Researcher: The target is large ribosomal subunit protein uL18: MNTKRVLRTKRKLRIRAKISGTGERPRLSVYRSNNAIEVQAIDDTKQVTVAFAHVFTKNTAGARQAGADVAKKLIELGITRVIFDRGGYRYHGVIKALADAAREGGLKF

The starting nanobody, numbered sequentially along its chain, is: QVQLQESGGGLVQPGSSLRLSCAASGFTFDAEYEAWVRQAPGKGPEWVSSIYVIYGYPWYATSVKGRFSISRDNPSKTLYLQMNSLRPEDSAVYYCARFELPPGHPAKVYRGQGTQVTVSS

Here is the predicted structure of the unmutated complex.
């Protein structure tokens, strides 16, 4: 394999944009497990989670609760704008329910 | 052998106060967030209050704001919930939850076995 072609390919891959949160506009990162739904609002510049919700059910009602809870917490911190990072999940069902509840709670994304 | 142990629940009349405690033992690292979650019979779990441990910043569910107060004694790693002006609808099993939050990864989550609070005439 030609070394210059490998380096050029790696450079092209590095050009791809990354989703990155800040304290003023944190990244909402969603995780699902067998028995829980969780959303973290992450300031990637400081490597901290500024607000967080974890619900001990995995259904759509639990997803709505997680979205509402994290929105309430962020609003009380004076944060209204976020970046929604669905983390490779499809945007329907549980993920959509969480996002809808977060918007209803006052978050903009 | 890590453990969270809630205490302080009981049977009280409306308008009473209770203070719940949650003792943490066996953990190597301190928590980043801690919370109280409650569950009444036939209902799903309900978030009550959270605290951001480092700064002591609290959040409250609308249903308890102004009546409940969360606090933590950081040296002993003991979480508290002061519950004032208790109502029958506050009756539930109350759980403490501890969250260790590695950035960009799911939380490591721990929950105790709960303490029963019953508010009844």

Modeller: Every structure and binding effect here is computed, not measured.

Researcher: What does L101Q in the binder's CDR3 do?

Modeller: It gives a large predicted loss. Leu101 rests against target Thr49 and Phe52, and with glutamine the binder has no reliable placement. A polar amide probably suits this patch less well than a hydrophobic side chain.

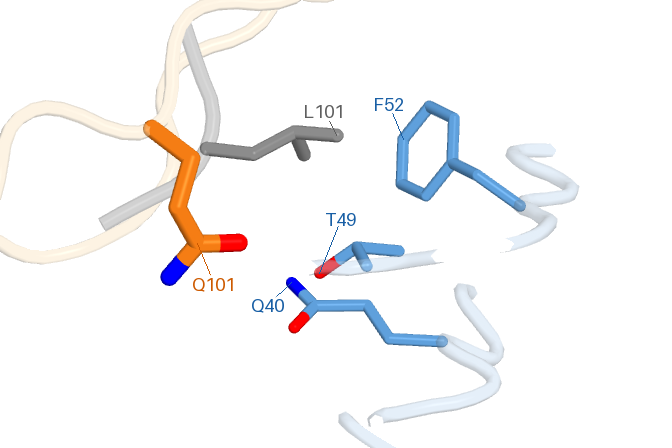
L101Q laid onto the parent's pose, with the old side chain gray, the new one orange, and target Gln40, Thr49 and Phe52 blue. Dashes in these pictures mark polar contacts in a single prediction; the text counts only contacts that most of the models share.

Researcher: And W59Q, in CDR2?

Modeller: Predicted binding is weaker. Trp59 covers Lys73, Glu76 and Leu77 on a target helix and hydrogen-bonds to the Lys73 backbone, whereas glutamine only grazes target Asp69. The binder shifts, its Tyr52 gaining contacts while its Tyr33 loses hydrogen bonds.

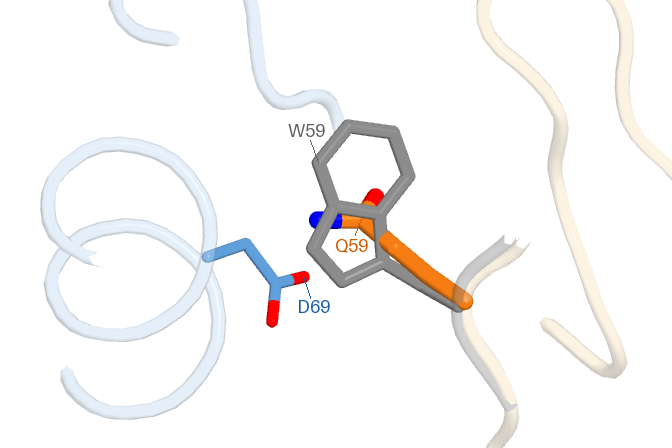
W59Q near target Asp69, with the parent laid onto the new pose.

Researcher: How does W59R compare with the parent sequence?

Modeller: It is a far poorer predicted binder, with no dependable pose. Arginine lacks the broad indole ring and would bring positive charge near target Lys72 and Lys73, either of which may matter.

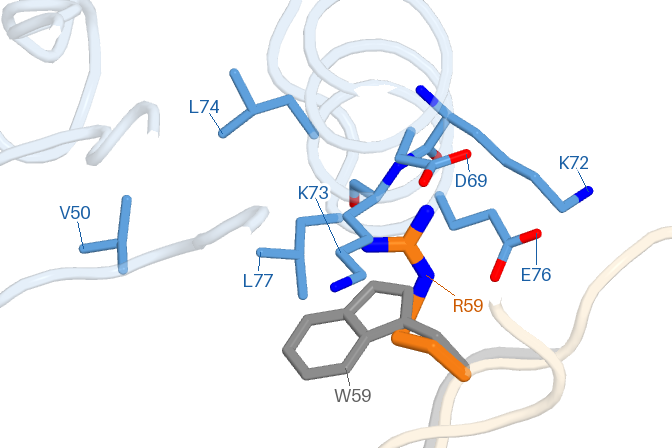
W59R laid onto the parent's pose, near target Lys72, Lys73, Glu76 and Leu77.

Researcher: What about A107P in CDR3?

Modeller: It is predicted to weaken binding greatly. Ala107 touches target Phe52, and its backbone hydrogen-bonds to target Glu38. Proline has no amide hydrogen to donate and restricts the loop, which could explain why no convincing complex emerges.

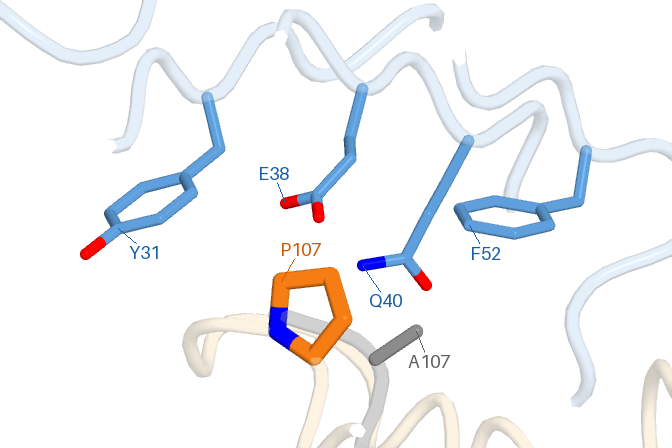
A107P with target Tyr31, Glu38, Gln40 and Phe52.

Researcher: How does Y57S+L101V+P106A fare, across CDR2 and CDR3?

Modeller: The predicted loss is large. In the parent sequence, Tyr57 meets target Leu77, Leu101 meets Thr49 and Phe52, and Pro106 meets Tyr31. All three side chains shrink and the pose becomes uncertain. Lost packing is a plausible cause, but no single substitution can be blamed.

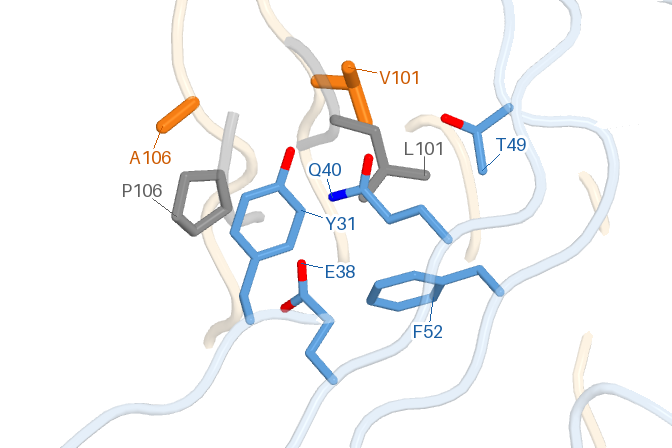
L101V and P106A laid onto the parent's pose, near target Tyr31, Thr49 and Phe52.

Researcher: What happens with Y33P in CDR1?

Modeller: This candidate is a poorer predicted binder. Tyr33 hydrogen-bonds to the target backbone at Thr49 and Val50, while proline simply leans on Phe52. Despite some new packing elsewhere, binder Trp59 loses target Glu76 and Val109 loses His54 and Phe56, so the cost may be spread across the interface.

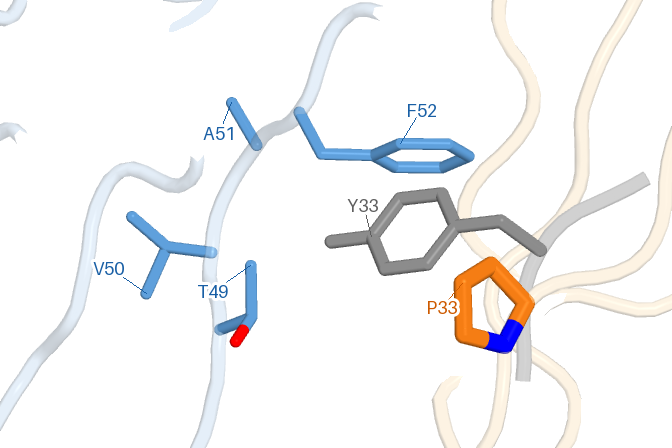
Y33P beside target Thr49, Val50 and Phe52.

Researcher: And L101P, back in CDR3?

Modeller: That is a predicted loss. Proline keeps leucine's contact with target Phe52, adds Gln40 and makes a backbone hydrogen bond to Thr49. However, binder Val109 and Arg111 both leave target Phe56. Gains here and elsewhere apparently fail to pay for the rearrangement.

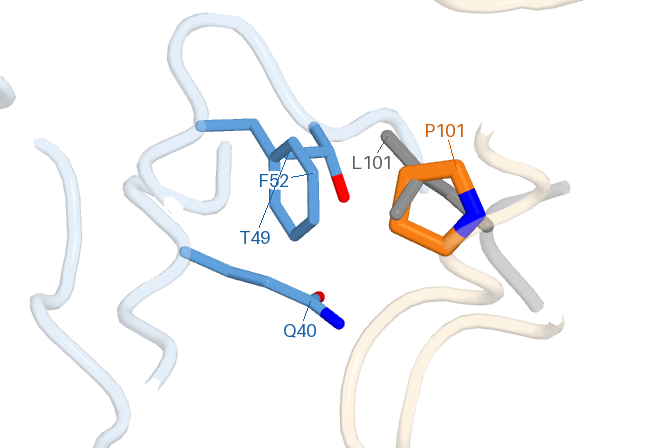
L101P with target Gln40, Thr49 and Phe52.

Researcher: What does P106L do in the same loop?

Modeller: It is predicted to weaken binding. Pro106 lies against target Tyr31, and the leucine candidate cannot be placed with confidence. Proline may both shape the loop and offer a compact surface to the aromatic ring.

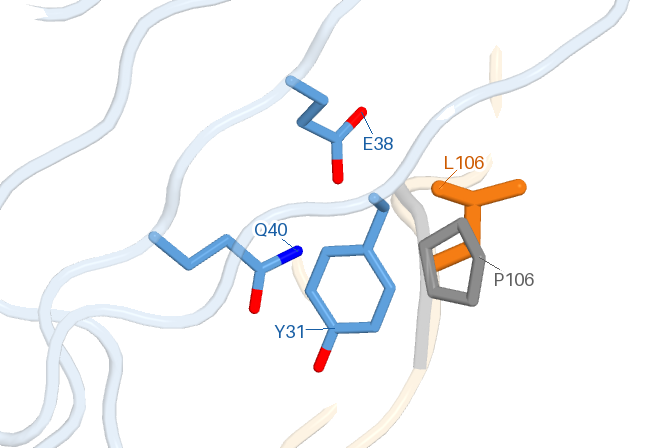
P106L near target Tyr31, Glu38 and Gln40.

Researcher: How about Y57F in CDR2?

Modeller: Predicted binding is essentially unchanged, so the parent sequence stays. Either ring sits against target Leu77, suggesting that the hydroxyl adds little.

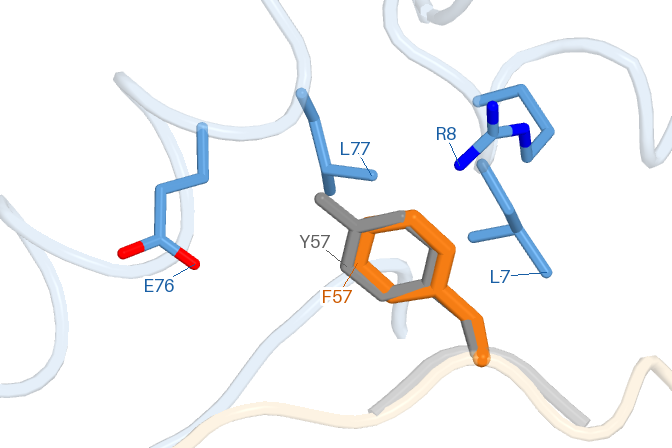
Y57F near target Glu76 and Leu77, with the parent laid onto the new pose.

Researcher: What comes of Y33E+Y55F+P102R, one substitution in each CDR?

Modeller: It is a better predicted binder and becomes the parent sequence. Glu33 trades tyrosine's hydrogen bonds to the target backbone for a salt bridge with target Lys73 and packing against Phe52. Position 55 still has no steady contact, and Arg102 just brushes target Gln40. Binder Ala97 and Pro103 gain packing, while Trp59 loses its hydrogen bond. The new charge pair is an appealing explanation, but Y33E is not tested alone.

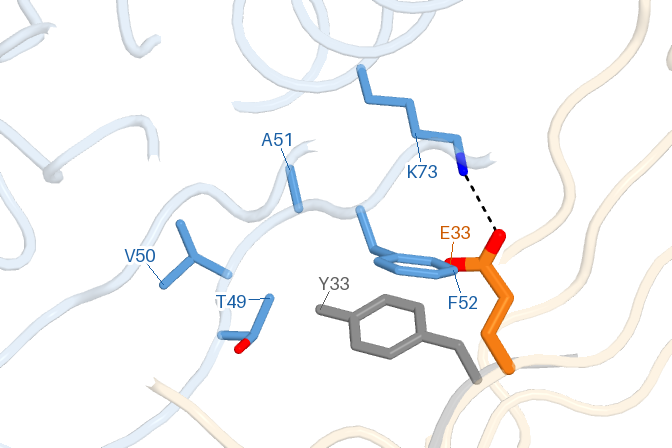
Y33E with target Thr49, Val50, Phe52 and Lys73.

Researcher: From there, what about W59E+P106Y+V109Y in CDR2 and CDR3?

Modeller: Predicted binding is much weaker, and no trustworthy pose remains. Three contacts are altered together: Trp59 with the target helix, Pro106 with target Tyr31, and Val109 with target His54 and Phe56. An acid near target Glu76 or crowding by the tyrosines could contribute.

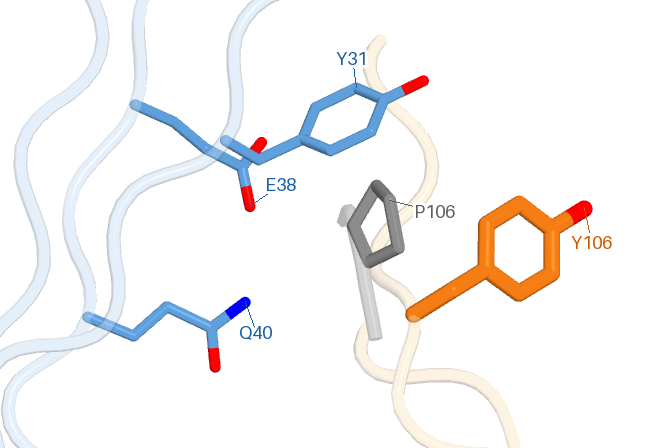
P106Y laid onto the parent's pose, near target Tyr31, Glu38 and Gln40.

Researcher: And F99Q in CDR3?

Modeller: A large predicted loss follows. Phe99 nestles among target Phe52, His54 and Phe56, whereas the glutamine candidate finds no settled position. This cluster of rings seems to need an aromatic partner.

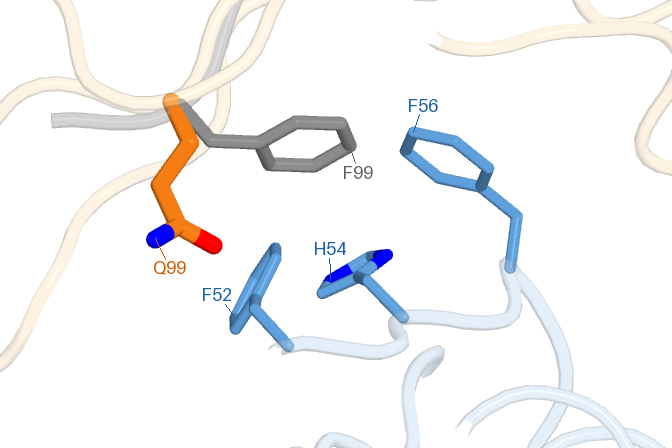
F99Q laid onto the parent's pose, beside target Phe52, His54 and Phe56.

Researcher: What does W59K do in CDR2?

Modeller: It makes a poorer predicted binder. Lysine forms a salt bridge with target Asp69 but gives up tryptophan's packing along the helix, and binder Ala97 and Arg111 lose target Phe56. One exposed charge pair probably cannot replace so much buried surface.

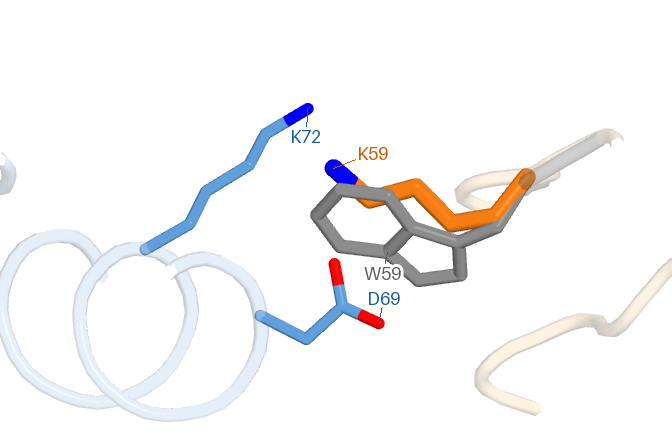
W59K near target Asp69 and Lys72, with the parent laid onto the new pose.

Researcher: How does Y52F+W59Q+A107T fare, in CDR2 and CDR3?

Modeller: It is predicted to weaken binding sharply. Binder Phe52 only skims target Thr49, where tyrosine had no steady contact. Gln59 touches target Lys73 and hydrogen-bonds to Glu76 but loses Leu77. Thr107 keeps alanine's contacts and adds hydrogen bonds to target Glu38 and Gln40. Losing tryptophan may contribute, but the contacts do not explain the size of the loss.

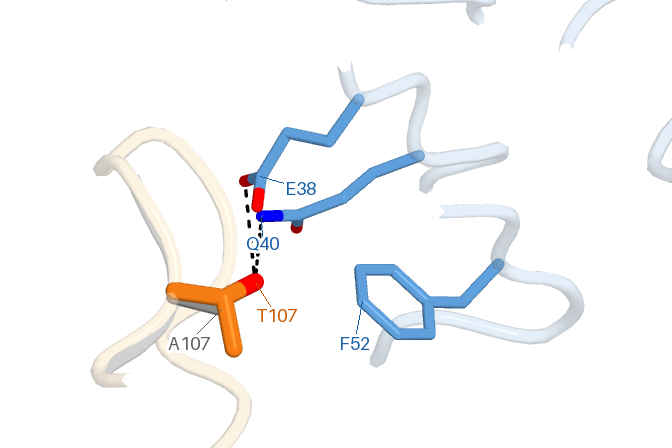
A107T with target Glu38, Gln40 and Phe52.

Researcher: What about F99Y in CDR3?

Modeller: Predicted binding is stronger, and the substitution is carried forward. Tyr99 stays against target Phe52 and His54, though no longer Phe56. Binder Pro45 now reaches target Thr57, and the Gly104 backbone hydrogen-bonds to target Gln40. The hydroxyl has no evident partner, so the benefit may come from small adjustments around a preserved ring.

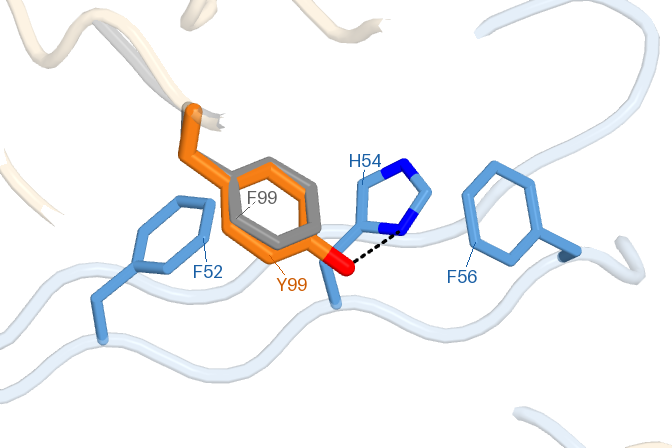
F99Y beside target Phe52, His54 and Phe56.

Researcher: And P103G+G104E+A107G, all in that loop?

Modeller: The result is a predicted loss, with a different pose. Position 103 lets go of target Gln47 and Val48, and position 104 loses its backbone hydrogen bonds to Tyr31 and Gln40. Gly107 leaves target Glu38 and Phe52 for a faint touch on Lys72. Changing where the glycines sit probably alters the loop's preferred shape.

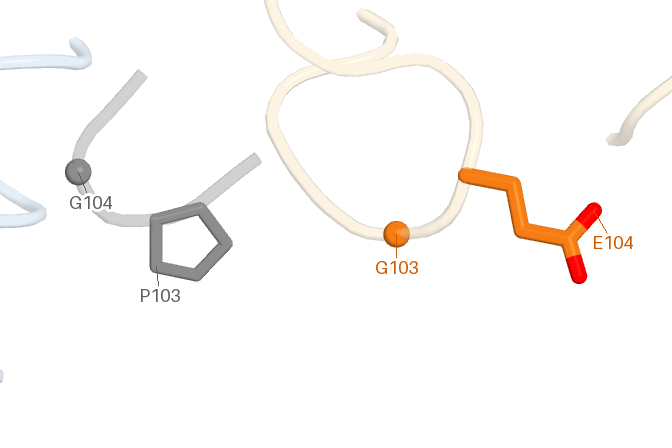
P103G and G104E, with the parent laid onto the new pose.

Researcher: What does V109L do, further along CDR3?

Modeller: Predicted binding is weaker. Valine touches target His54 and Phe56, but leucine keeps only Phe56, and binder Pro45, Trp47 and Ala97 each lose a contact. The longer side chain may keep the surfaces from seating as closely.

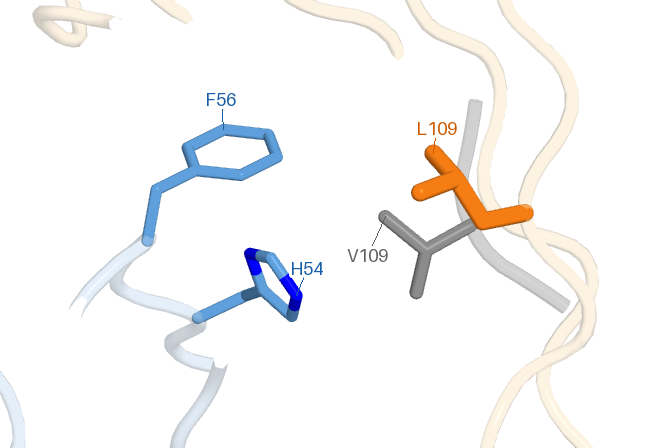
V109L with target His54 and Phe56.

Researcher: How about A31M in CDR1?

Modeller: It brings a predicted gain and joins the parent sequence. Alanine has no lasting contact, while methionine just reaches target Val48. A hydrophobic side chain could suit that neighbour, but so light a touch hardly explains the gain.

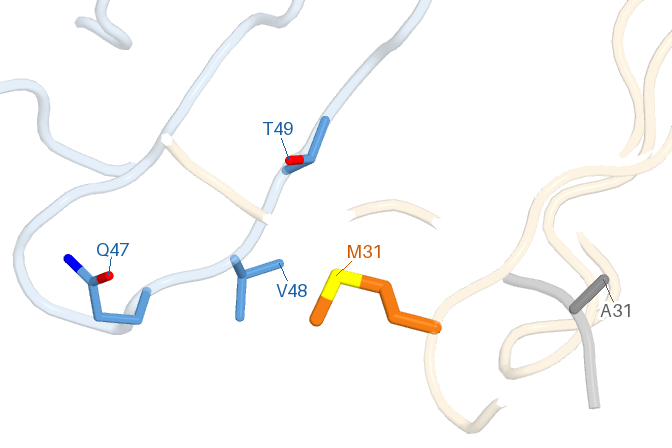
A31M near target Gln47, Val48 and Thr49, with the parent laid onto the new pose.

Researcher: What happens with E32F+Y52L+P58I, in CDR1 and CDR2?

Modeller: It is predicted to strengthen binding and is kept. Leu52 exchanges tyrosine's hydrogen bond to the target Thr49 backbone for packing against Val50. Positions 32 and 58 have no steady target contact before or after. Binder Phe55 now meets target Val48 and Pro103 meets Ile42, although Gly104 loses its bond to Gln40. Fuller hydrophobic coverage of the target's strands may be responsible, but the credit belongs to the combination.

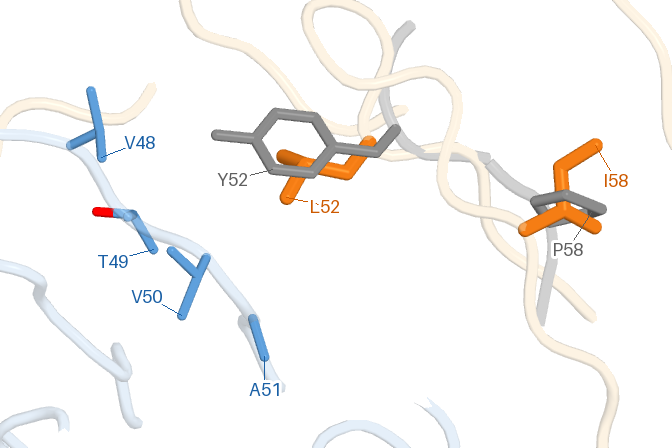
Y52L and P58I with target Val48, Thr49, Val50 and Ala51.

Researcher: Which candidate is best overall?

Modeller: That one, a far better predicted binder than the starting nanobody. It carries A31M+E32F+Y33E+Y52L+Y55F+P58I+F99Y+P102R, and its interface is modelled with confidence.

Its sequence is: QVQLQESGGGLVQPGSSLRLSCAASGFTFDMFEEAWVRQAPGKGPEWVSSILVIFGYIWYATSVKGRFSISRDNPSKTLYLQMNSLRPEDSAVYYCARYELRPGHPAKVYRGQGTQVTVSS

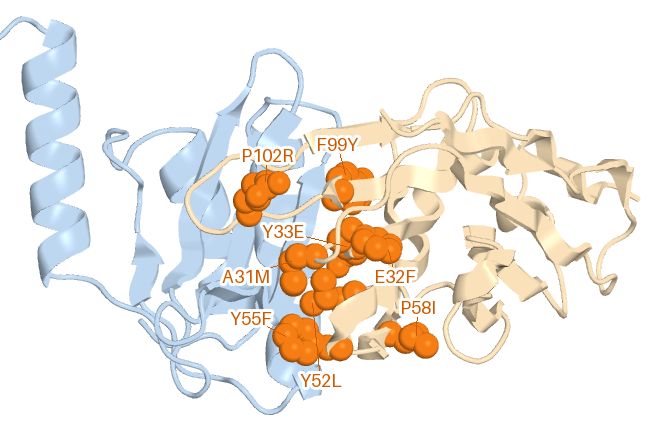
The final complex, with the target pale blue, the binder pale orange and side chains that differ from the start shown as orange spheres.

Researcher: So what does this target want from a binder?

Modeller: The predictions favor covering both its helix and its strands. On the helix, they favor binder Trp59 across target Lys73, Glu76 and Leu77, with tyrosine or phenylalanine at binder position 57. Binder Trp47, Ser50 and Thr62 also engage the helix's lysines, though they are never varied. Glu33 pairs with target Lys73 as part of a favorable combination.

On the strands, they favor an aromatic ring at binder position 99, preferably tyrosine, with Leu101 and the compact Val109, together covering target Phe52, His54 and the nearby loop residue Phe56. Hydrophobic Leu52 and Phe55 meet target Val50 and Val48, although both arrive alongside other substitutions, and Met31 is favored on its own. In CDR3, the predictions favor keeping Pro103, Gly104, Pro106 and Ala107, in a stretch whose backbone hydrogen-bonds to target Tyr31, Glu38 and Gln40.

They argue against polar or charged replacements for binder Trp59, glutamine at 99 or 101, proline at 33, 101 or 107, and leucine at 106 or 109. A new hydrogen bond or salt bridge does not by itself ensure stronger predicted binding, particularly when it costs the tryptophan's packing.